Side-chain replacements in a nanobody designed against bacterial ribonuclease 3

The target was bacterial ribonuclease 3, with the sequence: MSDIERLRRAIGFPVRGGGLLNQALTHRSAGAVNYERLEYLGDSVLEFVVSEYLYLRFPHAAEGQLTRTRAQIVKEPTLARVARSLSLGDYLRLGGGELKSGGFDRDSILADALEAIIGAFYLDGGLETAREFVLERFADELEGVDPERVHKDPKTMLQEQLQGRGGALPVYEVAGVSGAAHDQVFVVHCRIPGDDRVFEGEGGSKRKAEQSAAVKALSALSTAERHVRERSA

The starting binder was a nanobody (VHH), with the sequence: QVQLVESGGGMVQPGGSLRLSCAASGFRLSLFDMSWVRRAPGKGPEWVSYIGGPGGKILYADSVKGRFTISRDNAKNTLYLQMNSLKPEDTALYYCARLRFNSLEITYWGQGTQVTVSS

Predicted structure:
Amino acid sequence: MSDIERLRRAIGFPVRGGGLLNQALTHRSAGAVNYERLEYLGDSVLEFVVSEYLYLRFPHAAEGQLTRTRAQIVKEPTLARVARSLSLGDYLRLGGGELKSGGFDRDSILADALEAIIGAFYLDGGLETAREFVLERFADELEGVDPERVHKDPKTMLQEQLQGRGGALPVYEVAGVSGAAHDQVFVVHCRIPGDDRVFEGEGGSKRKAEQSAAVKALSALSTAERHVRERSA
Amino acid sequence: QVQLVESGGGMVQPGGSLRLSCAASGFRLSLFDMSWVRRAPGKGPEWVSYIGGPGGKILYADSVKGRFTISRDNAKNTLYLQMNSLKPEDTALYYCARLRFNSLEITYWGQGTQVTVSS
């Protein structure tokens, strides 16, 4: 009780809403009443509050810039960092197996718990209460963004670079899948029509493997351009 | 914990000027809607000026337009009220306030700084 009371006071969560805070800190391994439904709701609240902030702060930024900037703020590594700034791992309720595997320090669990806390704030005090929590805890992230410096993902960058040259779109093909059912490795080939090279990427999902292949293709195009420029200079 | 500390009040003659400051701690001032509110002797609170968090929209009560200027310095986390052409009617205890989003409802007050305009 004193441990959770420390967190409650640190984040300003009302005493009368204490059951929701306990639920927000409970992983599915530790009970049927856990943070998953709160996380579901909290994800939407977080997206809205960040969208609202970016819309008002950057009135001249294009929709695409706002969308990519929001994604940086609400992505798992960011949420995990904010969760660690609150020492959330110290308050998580985990089942024995999850605890032994280091669940208290896992980015996905920390991020999910933070979103669940946002959902709990919303249910207890409405949108205004949740907004205040998000603005206060994400202050560094919110003040530090620059929509003009948020880069597009590698697949999109490759597509745009090829289209800017008047070329055809890149083609992605799954070349292989290996590993255990819950720990698969995808291998993807990226081909550029008119280019005989094959750019291979891998990752824990088809999308991640495609992004990896796109990075390889972008690097190859940049190296070739640099060699040409160096010889011409 | 949210704290607001006002300063810069004092006694001044009609037509004079003062600059009030409000040092904020426990939150990023640039992210929240802020206001100056004043309370004259024997009267209730009167809204004076507003500055929005994101976007920075600025509003003034009609009684102070053209004479008062609200501003903030985000690096110092400090809110200001420049008061020019002061009148005896401006005599009041001036409070810095953090507002509920898109509202004039006050969620946090400072202790206030006294402004007295008299001969």
């Amino acid at each position: 009780m004193s441990d959770i009371e420390r967190l409650r006071r640190a984040i300003g969560f009302p005493v009368r809403g204490g059951g929701l805070l306990n639920q927000a800190l409970t992983h599915r391994s530790a009970g049927a009443v856990n943070y998953e439904r709160l996380e579901y709701l909290g994800d939407s609240v977080l997206e809205f509050v960040v969208s609202e902030y970016l819309y008002l702060r950057f009135p001249h930024a294009a929709e695409g810039q706002l969308t990519r900037t929001r994604a940086q703020i609400v992505k798992e590594p960011t949420l995990a960092r904010v969760a660690r700034s609150l020492s959330l791992g110290d308050y998580l309720r985990l089942g024995g197996g999850e605890l032994k595997s280091g669940g208290f320090d896992r980015d996905s669990i920390l991020a999910d718990a933070l979103e669940a806390i946002i959902g709990a704030f919303y249910l207890d005090g409405g949108l205004e209460t949740a907004r205040e929590f998000v603005l206060e805890r994400f202050a560094d992230e919110l003040e530090g963004v620059d929509p003009e410096r948020v880069h597009k993902d590698p697949k999109t960058m490759l597509q745009e670079q090829l289209q800017g040259r008047g070329g055809a779109l890149p083609v992605y093909e799954v070349a292989g899948v290996s590993g255990a059912a819950h720990d698969q490795v995808f291998v993807v080939h990226c081909r550029i029509p008119g280019d005989d090279r094959v750019f291979e990427g891998e990752g824990g999902s088809k999308r991640k493997a495609e992004q990896s292949a796109a990075v390889k293709a972008l690097s190859a195009l940049s190296t070739a351009e640099r060699h040409v420029r160096e010889r011409s200079a | 914990q949210v704290q607001l500390v006002e300063s810069g009040g004092g006694m001044v003659q009609p037509g004079g000027s003062l600059r009030l400051s409000c040092a904020a701690s426990g939150f990023r001032l640039s992210l929240f809607d802020m206001s100056w509110v004043r309370r004259a002797p024997g009267k209730g609170p009167e809204w004076v000026s507003y500055i929005g968090g994101p976007g920075g929209k600025i509003l003034y009560a009609d009684s102070v337009k053209g004479r008062f200027t609200i501003s903030r310095d985000n690096a110092k986390n400090t809110l200001y009220l420049q008061m020019n052409s002061l009148k005896p009617e401006d005599t009041a205890l001036y409070y810095c306030a953090r507002l509920r989003f898109n509202s004039l409802e006050i969620t946090y007050w400072g202790q206030g700084t006294q402004v007295t305009v008299s001969s």

The site was a helical, largely acidic surface of the target. Tyr53, Leu56, Leu135, Ala139 and Leu142 supplied nonpolar area among Glu52, Glu128, Glu132, Glu136, Asp140, Glu143 and the basic Arg57 and Arg131. The nanobody met it through Arg28, Ser30, Leu31 and Phe32 in the CDR1 loop, Pro54 in CDR2, and Arg98, Arg100 and Phe101 in CDR3. Numbering is sequential along each chain and follows no antibody scheme.

All structures and binding outcomes here were predicted by computation, and none was measured experimentally. Each variant made one replacement in the working design, the best binder up to that point, and was compared with it.

1. Gly55 to Glu added a side chain in CDR2, where glycine had only grazed the target's Leu56 and Arg57. Predicted binding was improved, and the variant became the working design. The glutamate made just a marginal contact with Leu56 and no salt bridge to Arg57, so the contacts did not explain the gain.

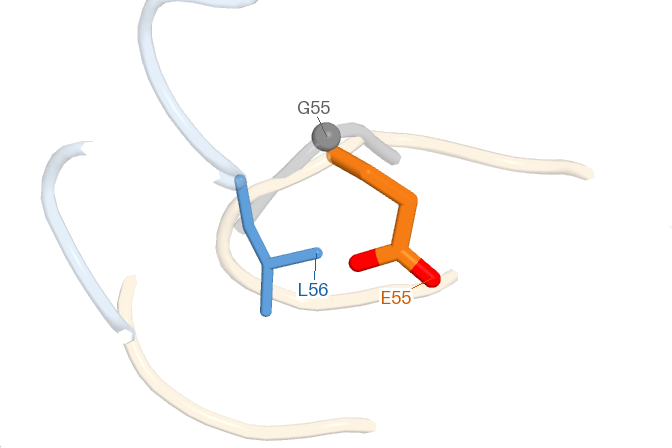
Gly55 to Glu beside the target's Leu56, with the old residue in gray, the new one in orange and the target in blue. The close-ups each come from a single predicted structure, whose polar contacts are dashed; the text counts only contacts that most of the models share.

2. Leu31 to Asn changed a CDR1 residue that lay against the target's Tyr53, Ala139 and Leu142. The replacement was expected to hurt binding, and leucine was kept. Asparagine still rested on Tyr53 and formed a hydrogen bond with it, but lost the other two partners. That bond probably could not make up for the lost nonpolar packing.

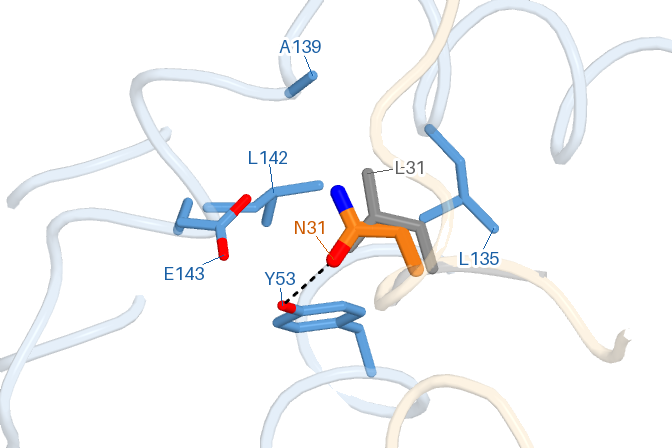
Leu31 to Asn, with the target's Tyr53, Leu135, Ala139, Leu142 and Glu143.

3. Pro54 to Glu replaced a CDR2 ring seated on the target's Tyr53, Leu56 and Arg57. Predicted binding was reduced, and the variant was set aside. The nanobody shifted on the site, with the new carboxylate near the target's Glu143. Binder residues Leu31, Phe101 and Asn102 gained contacts, but Phe32 lost its packing on the target's Glu132 and Glu136, and Arg98 its salt bridge to the latter. Charge repulsion and the loss of the proline's fit may both have contributed.

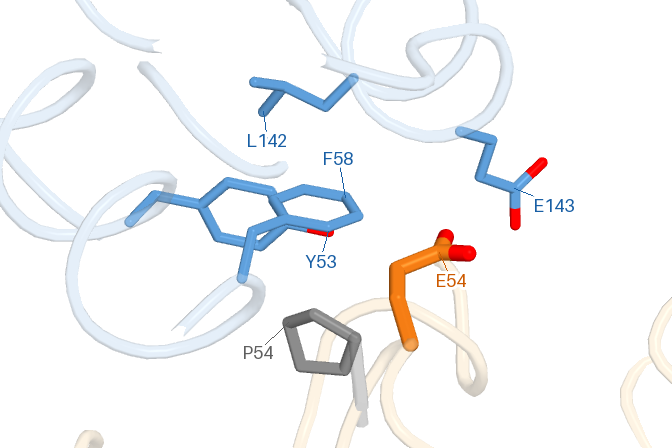
Pro54 to Glu, with the earlier binder superimposed on the new pose, beside the target's Tyr53, Phe58, Leu142 and Glu143.

4. Phe32 to Thr put a small polar residue in place of a CDR1 ring that covered the target's Glu132, Leu135 and Glu136. Predicted binding was greatly reduced, so phenylalanine stayed. Threonine held no consistent contact with the target. The binder's Phe101 picked up the target's Leu135, while its Pro54 came away from the target's Leu56. Threonine was probably too short to span the surface that the ring had covered.

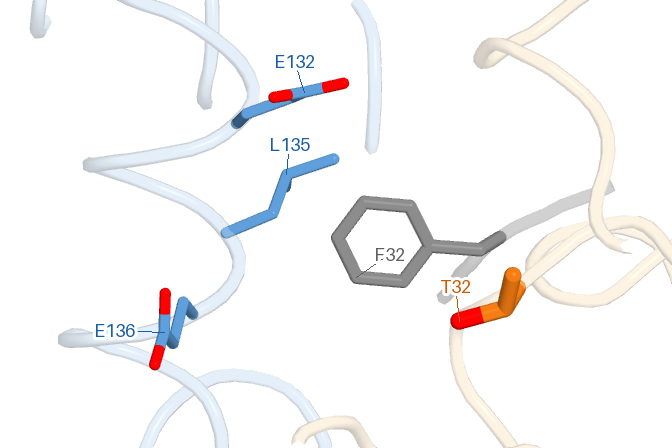
Phe32 to Thr, with the target's Glu132, Leu135 and Glu136.

5. Arg98 to Asp reversed the charge of a CDR3 residue that formed salt bridges with the target's Glu132 and Glu136. This was expected to hurt binding severely and was not adopted. The variant could not be placed reliably on the target, leaving its contacts unknown. A likely cause was the exchange of two attractive pairings for repulsion among carboxylates.

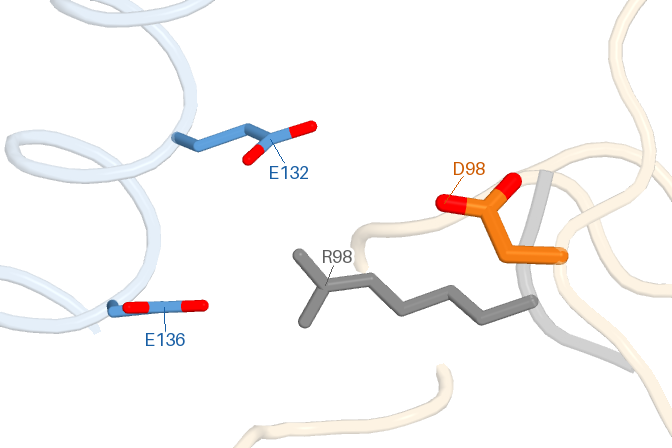
Arg98 to Asp, overlaid on the earlier design's pose, with the target's Glu132 and Glu136.

6. Glu55 to Thr exchanged the CDR2 glutamate, which brushed the target's Leu56, for a shorter, neutral residue. The replacement was expected to help binding and was carried forward. Threonine packed against Leu56, as neither glycine nor glutamate had done. Its compact, methyl-bearing side chain plausibly made a better neighbour for a leucine.

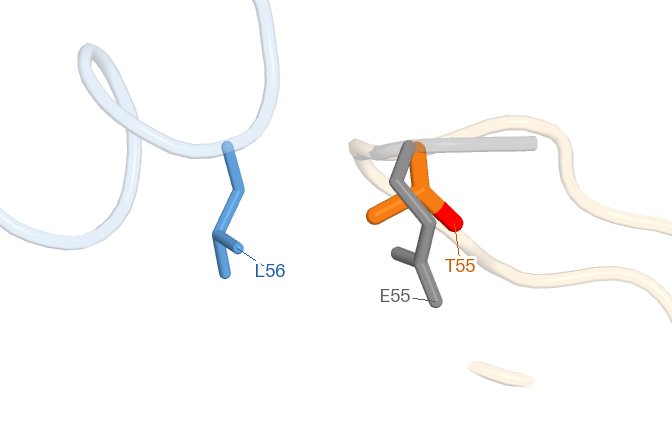
Glu55 to Thr, next to the target's Leu56.

7. Phe101 to Leu altered a CDR3 residue that rested on the target's Glu52, Leu56 and Arg131 and hydrogen-bonded through its backbone to Glu128. With predicted binding reduced, the working design kept phenylalanine. Leucine retained Leu56 and Arg131 but lost both the Glu52 contact and the hydrogen bond. This suggested that the position needed the reach of the ring as well as a nonpolar side chain.

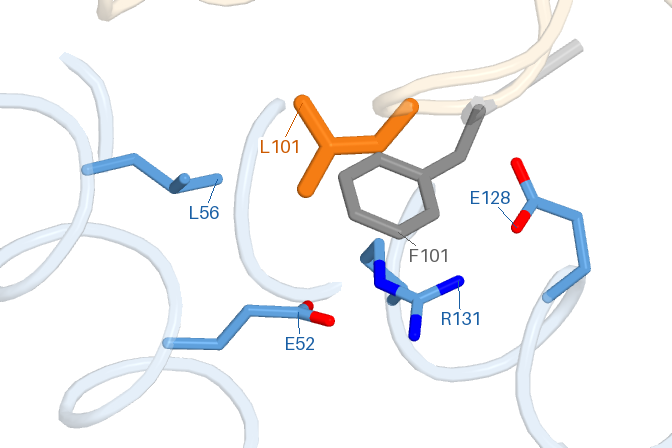
Phe101 to Leu, among the target's Glu52, Leu56, Glu128 and Arg131.

8. Leu29 to Val shortened a CDR1 residue that had no persistent contact with the target. Predicted binding was improved, and valine joined Thr55 in the working design. It too stayed out of steady contact, but the binder's Leu31 regained packing on the target's Leu142, while the backbone of Phe101 lost its hydrogen bond to the target's Glu128. The benefit may have been indirect, through the seating of CDR1, although these mixed changes did not establish it.

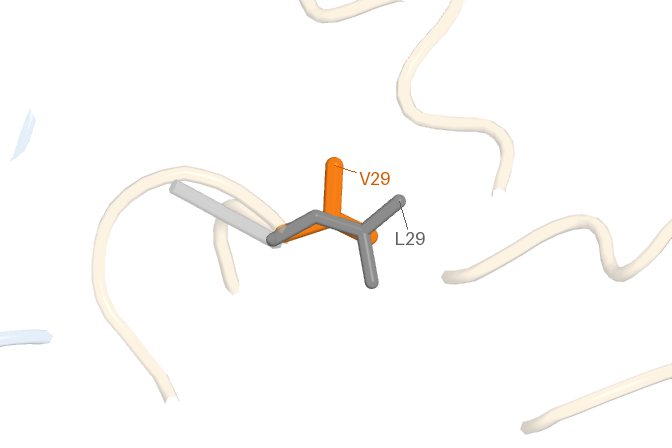
Leu29 to Val, with no target residue near enough to be drawn.

9. Thr107 to Phe enlarged a CDR3 residue that made only glancing contact with the target's Glu132. The result was a large reduction in predicted binding, and threonine was retained. The ring engaged Glu132 no more closely, and the binder's Phe32 lost its packing on that glutamate. The added bulk may have disturbed nearby side chains, but the contacts hardly accounted for so large an effect.

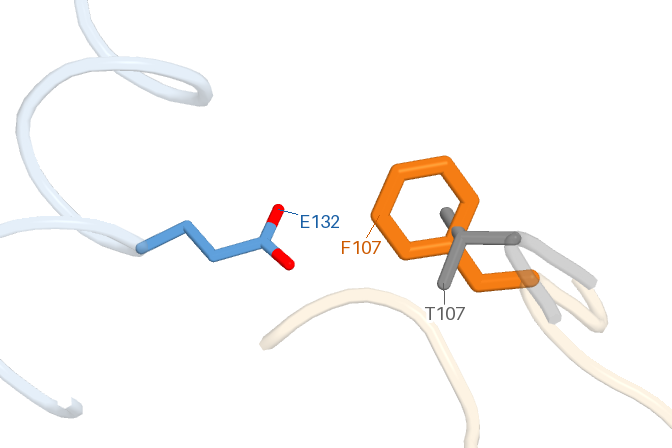
Thr107 to Phe, near the target's Glu132.

10. Leu31 to Phe introduced a ring where leucine now lay against the target's Tyr53, Ala139, Leu142 and Glu143. It was expected to hurt binding, and leucine remained. Phenylalanine kept all those partners and added the target's Leu135. However, the binder's Phe32 came off the target's Glu132 and Glu136, and Arg98 lost its salt bridge to the latter. The larger residue apparently gained its contact at the expense of the adjoining interface.

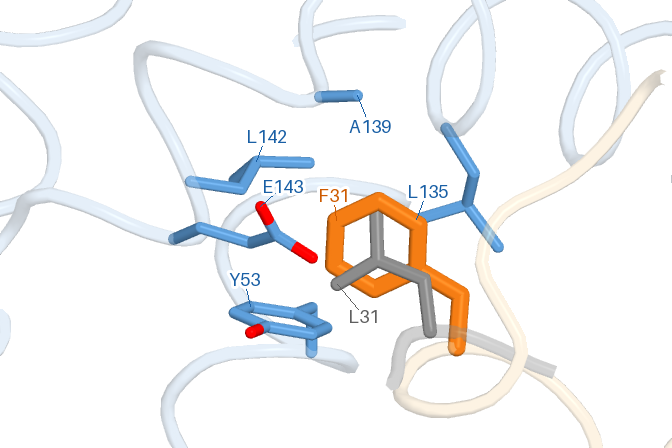
Leu31 to Phe, with the target's Tyr53, Leu135, Ala139, Leu142 and Glu143.

11. Arg98 to Asp was repeated with Val29 and Thr55 in place, the arginine still pairing with the target's Glu132 and Glu136. Predicted binding was again sharply reduced, and the variant was dropped. As before, no dependable arrangement of the complex emerged. The same result in both backgrounds supported the inference that these glutamates favored a positive partner.

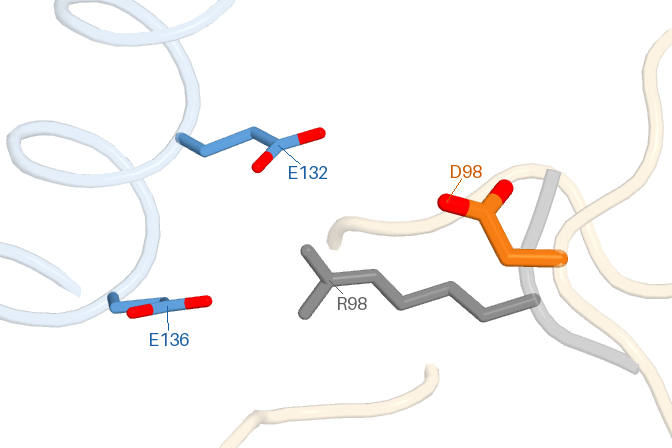
Arg98 to Asp, superimposed on the earlier design's pose, beside the target's Glu132 and Glu136.

12. Phe32 to Met substituted a flexible nonpolar chain for the ring lying across the target's Glu132, Leu135 and Glu136. This reduced predicted binding and was not carried forward. Methionine only skimmed Leu135, and the binder's Arg98 lost its salt bridge to the target's Glu136. Together with the threonine variant, this suggested that a broad, flat ring best fitted the leucine and the carbon stems of the two glutamates.

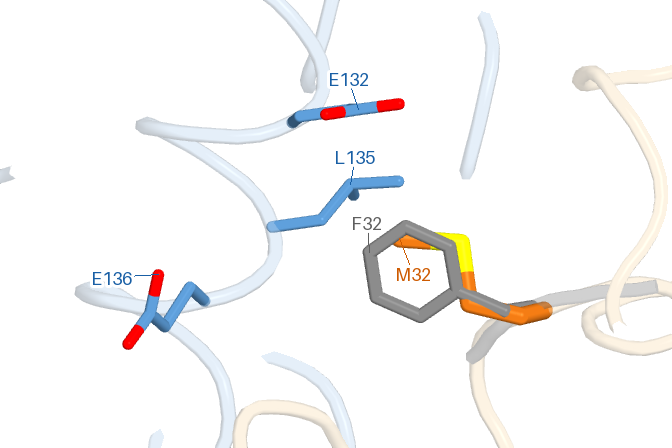
Phe32 to Met, with the target's Glu132, Leu135 and Glu136.

13. Arg100 to Asp reversed the charge of a CDR3 residue that leaned on the target's Glu128. The replacement was expected to hurt binding greatly, so arginine was kept. Aspartate still packed there, but brought its negative charge close to that of the glutamate. Repulsion was the likely cause of much of the loss.

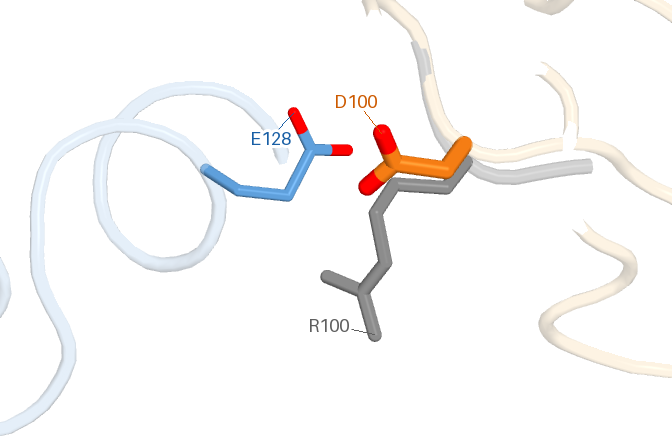
Arg100 to Asp, beside the target's Glu128.

14. Arg100 to Tyr placed a neutral aromatic residue where arginine met the target's Glu128. Predicted binding was reduced, leaving the working design as it was. Tyrosine preserved the packing, and the binder's Phe101 recovered its backbone hydrogen bond to the same glutamate, so lost contacts did not explain the result. The order of arginine, then tyrosine, then aspartate suggested that positive charge was useful here even without a salt bridge.

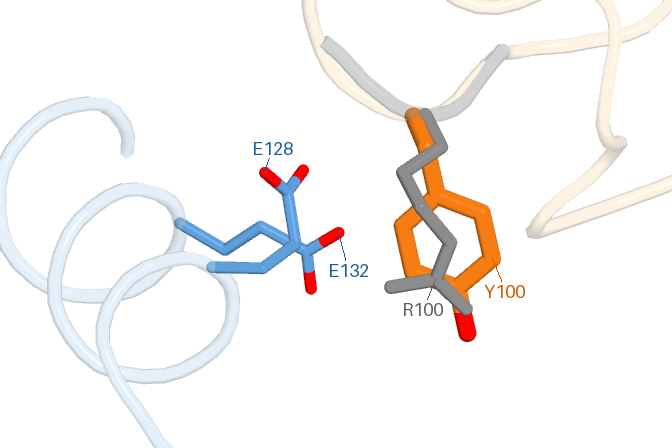
Arg100 to Tyr, with the target's Glu128 and Glu132.

The best design overall was variant 8, which differed from the start by Leu29 to Val and Gly55 to Thr. Its predicted binding was greatly improved over the start, and its interface was modelled with confidence.

Its sequence was: QVQLVESGGGMVQPGGSLRLSCAASGFRVSLFDMSWVRRAPGKGPEWVSYIGGPTGKILYADSVKGRFTISRDNAKNTLYLQMNSLKPEDTALYYCARLRFNSLEITYWGQGTQVTVSS

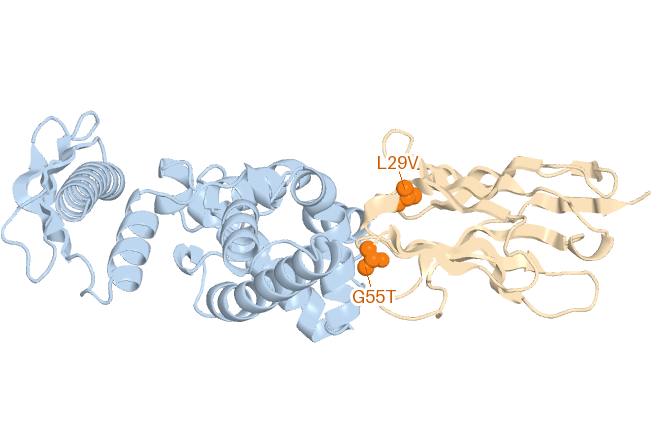
The whole final complex, with the target in pale blue, the binder in pale orange and the side chains that differ from the start as orange spheres.

Taken together, the predictions favored a binder that met this target's acidic residues with positive charge and its nonpolar patches with closely fitted side chains. Arginine was preferred at binder position 98, bridging the target's Glu132 and Glu136, and at position 100, beside its Glu128. The binder's Arg28 paired with the target's Asp140 and Glu143, and its Ser30 hydrogen-bonded to the latter, although neither position was varied. For packing, the predictions favored phenylalanine at binder positions 32 and 101, a medium-sized leucine at 31, proline at 54 and threonine at 55, with valine at 29 outside the direct contacts. They argued against acidic residues at 54, 98 and 100, nonaromatic replacements at 32 and 101, and a bulky ring at 107. At position 31 they disfavored both a polar and a larger residue, each of which gained an interaction while others were lost.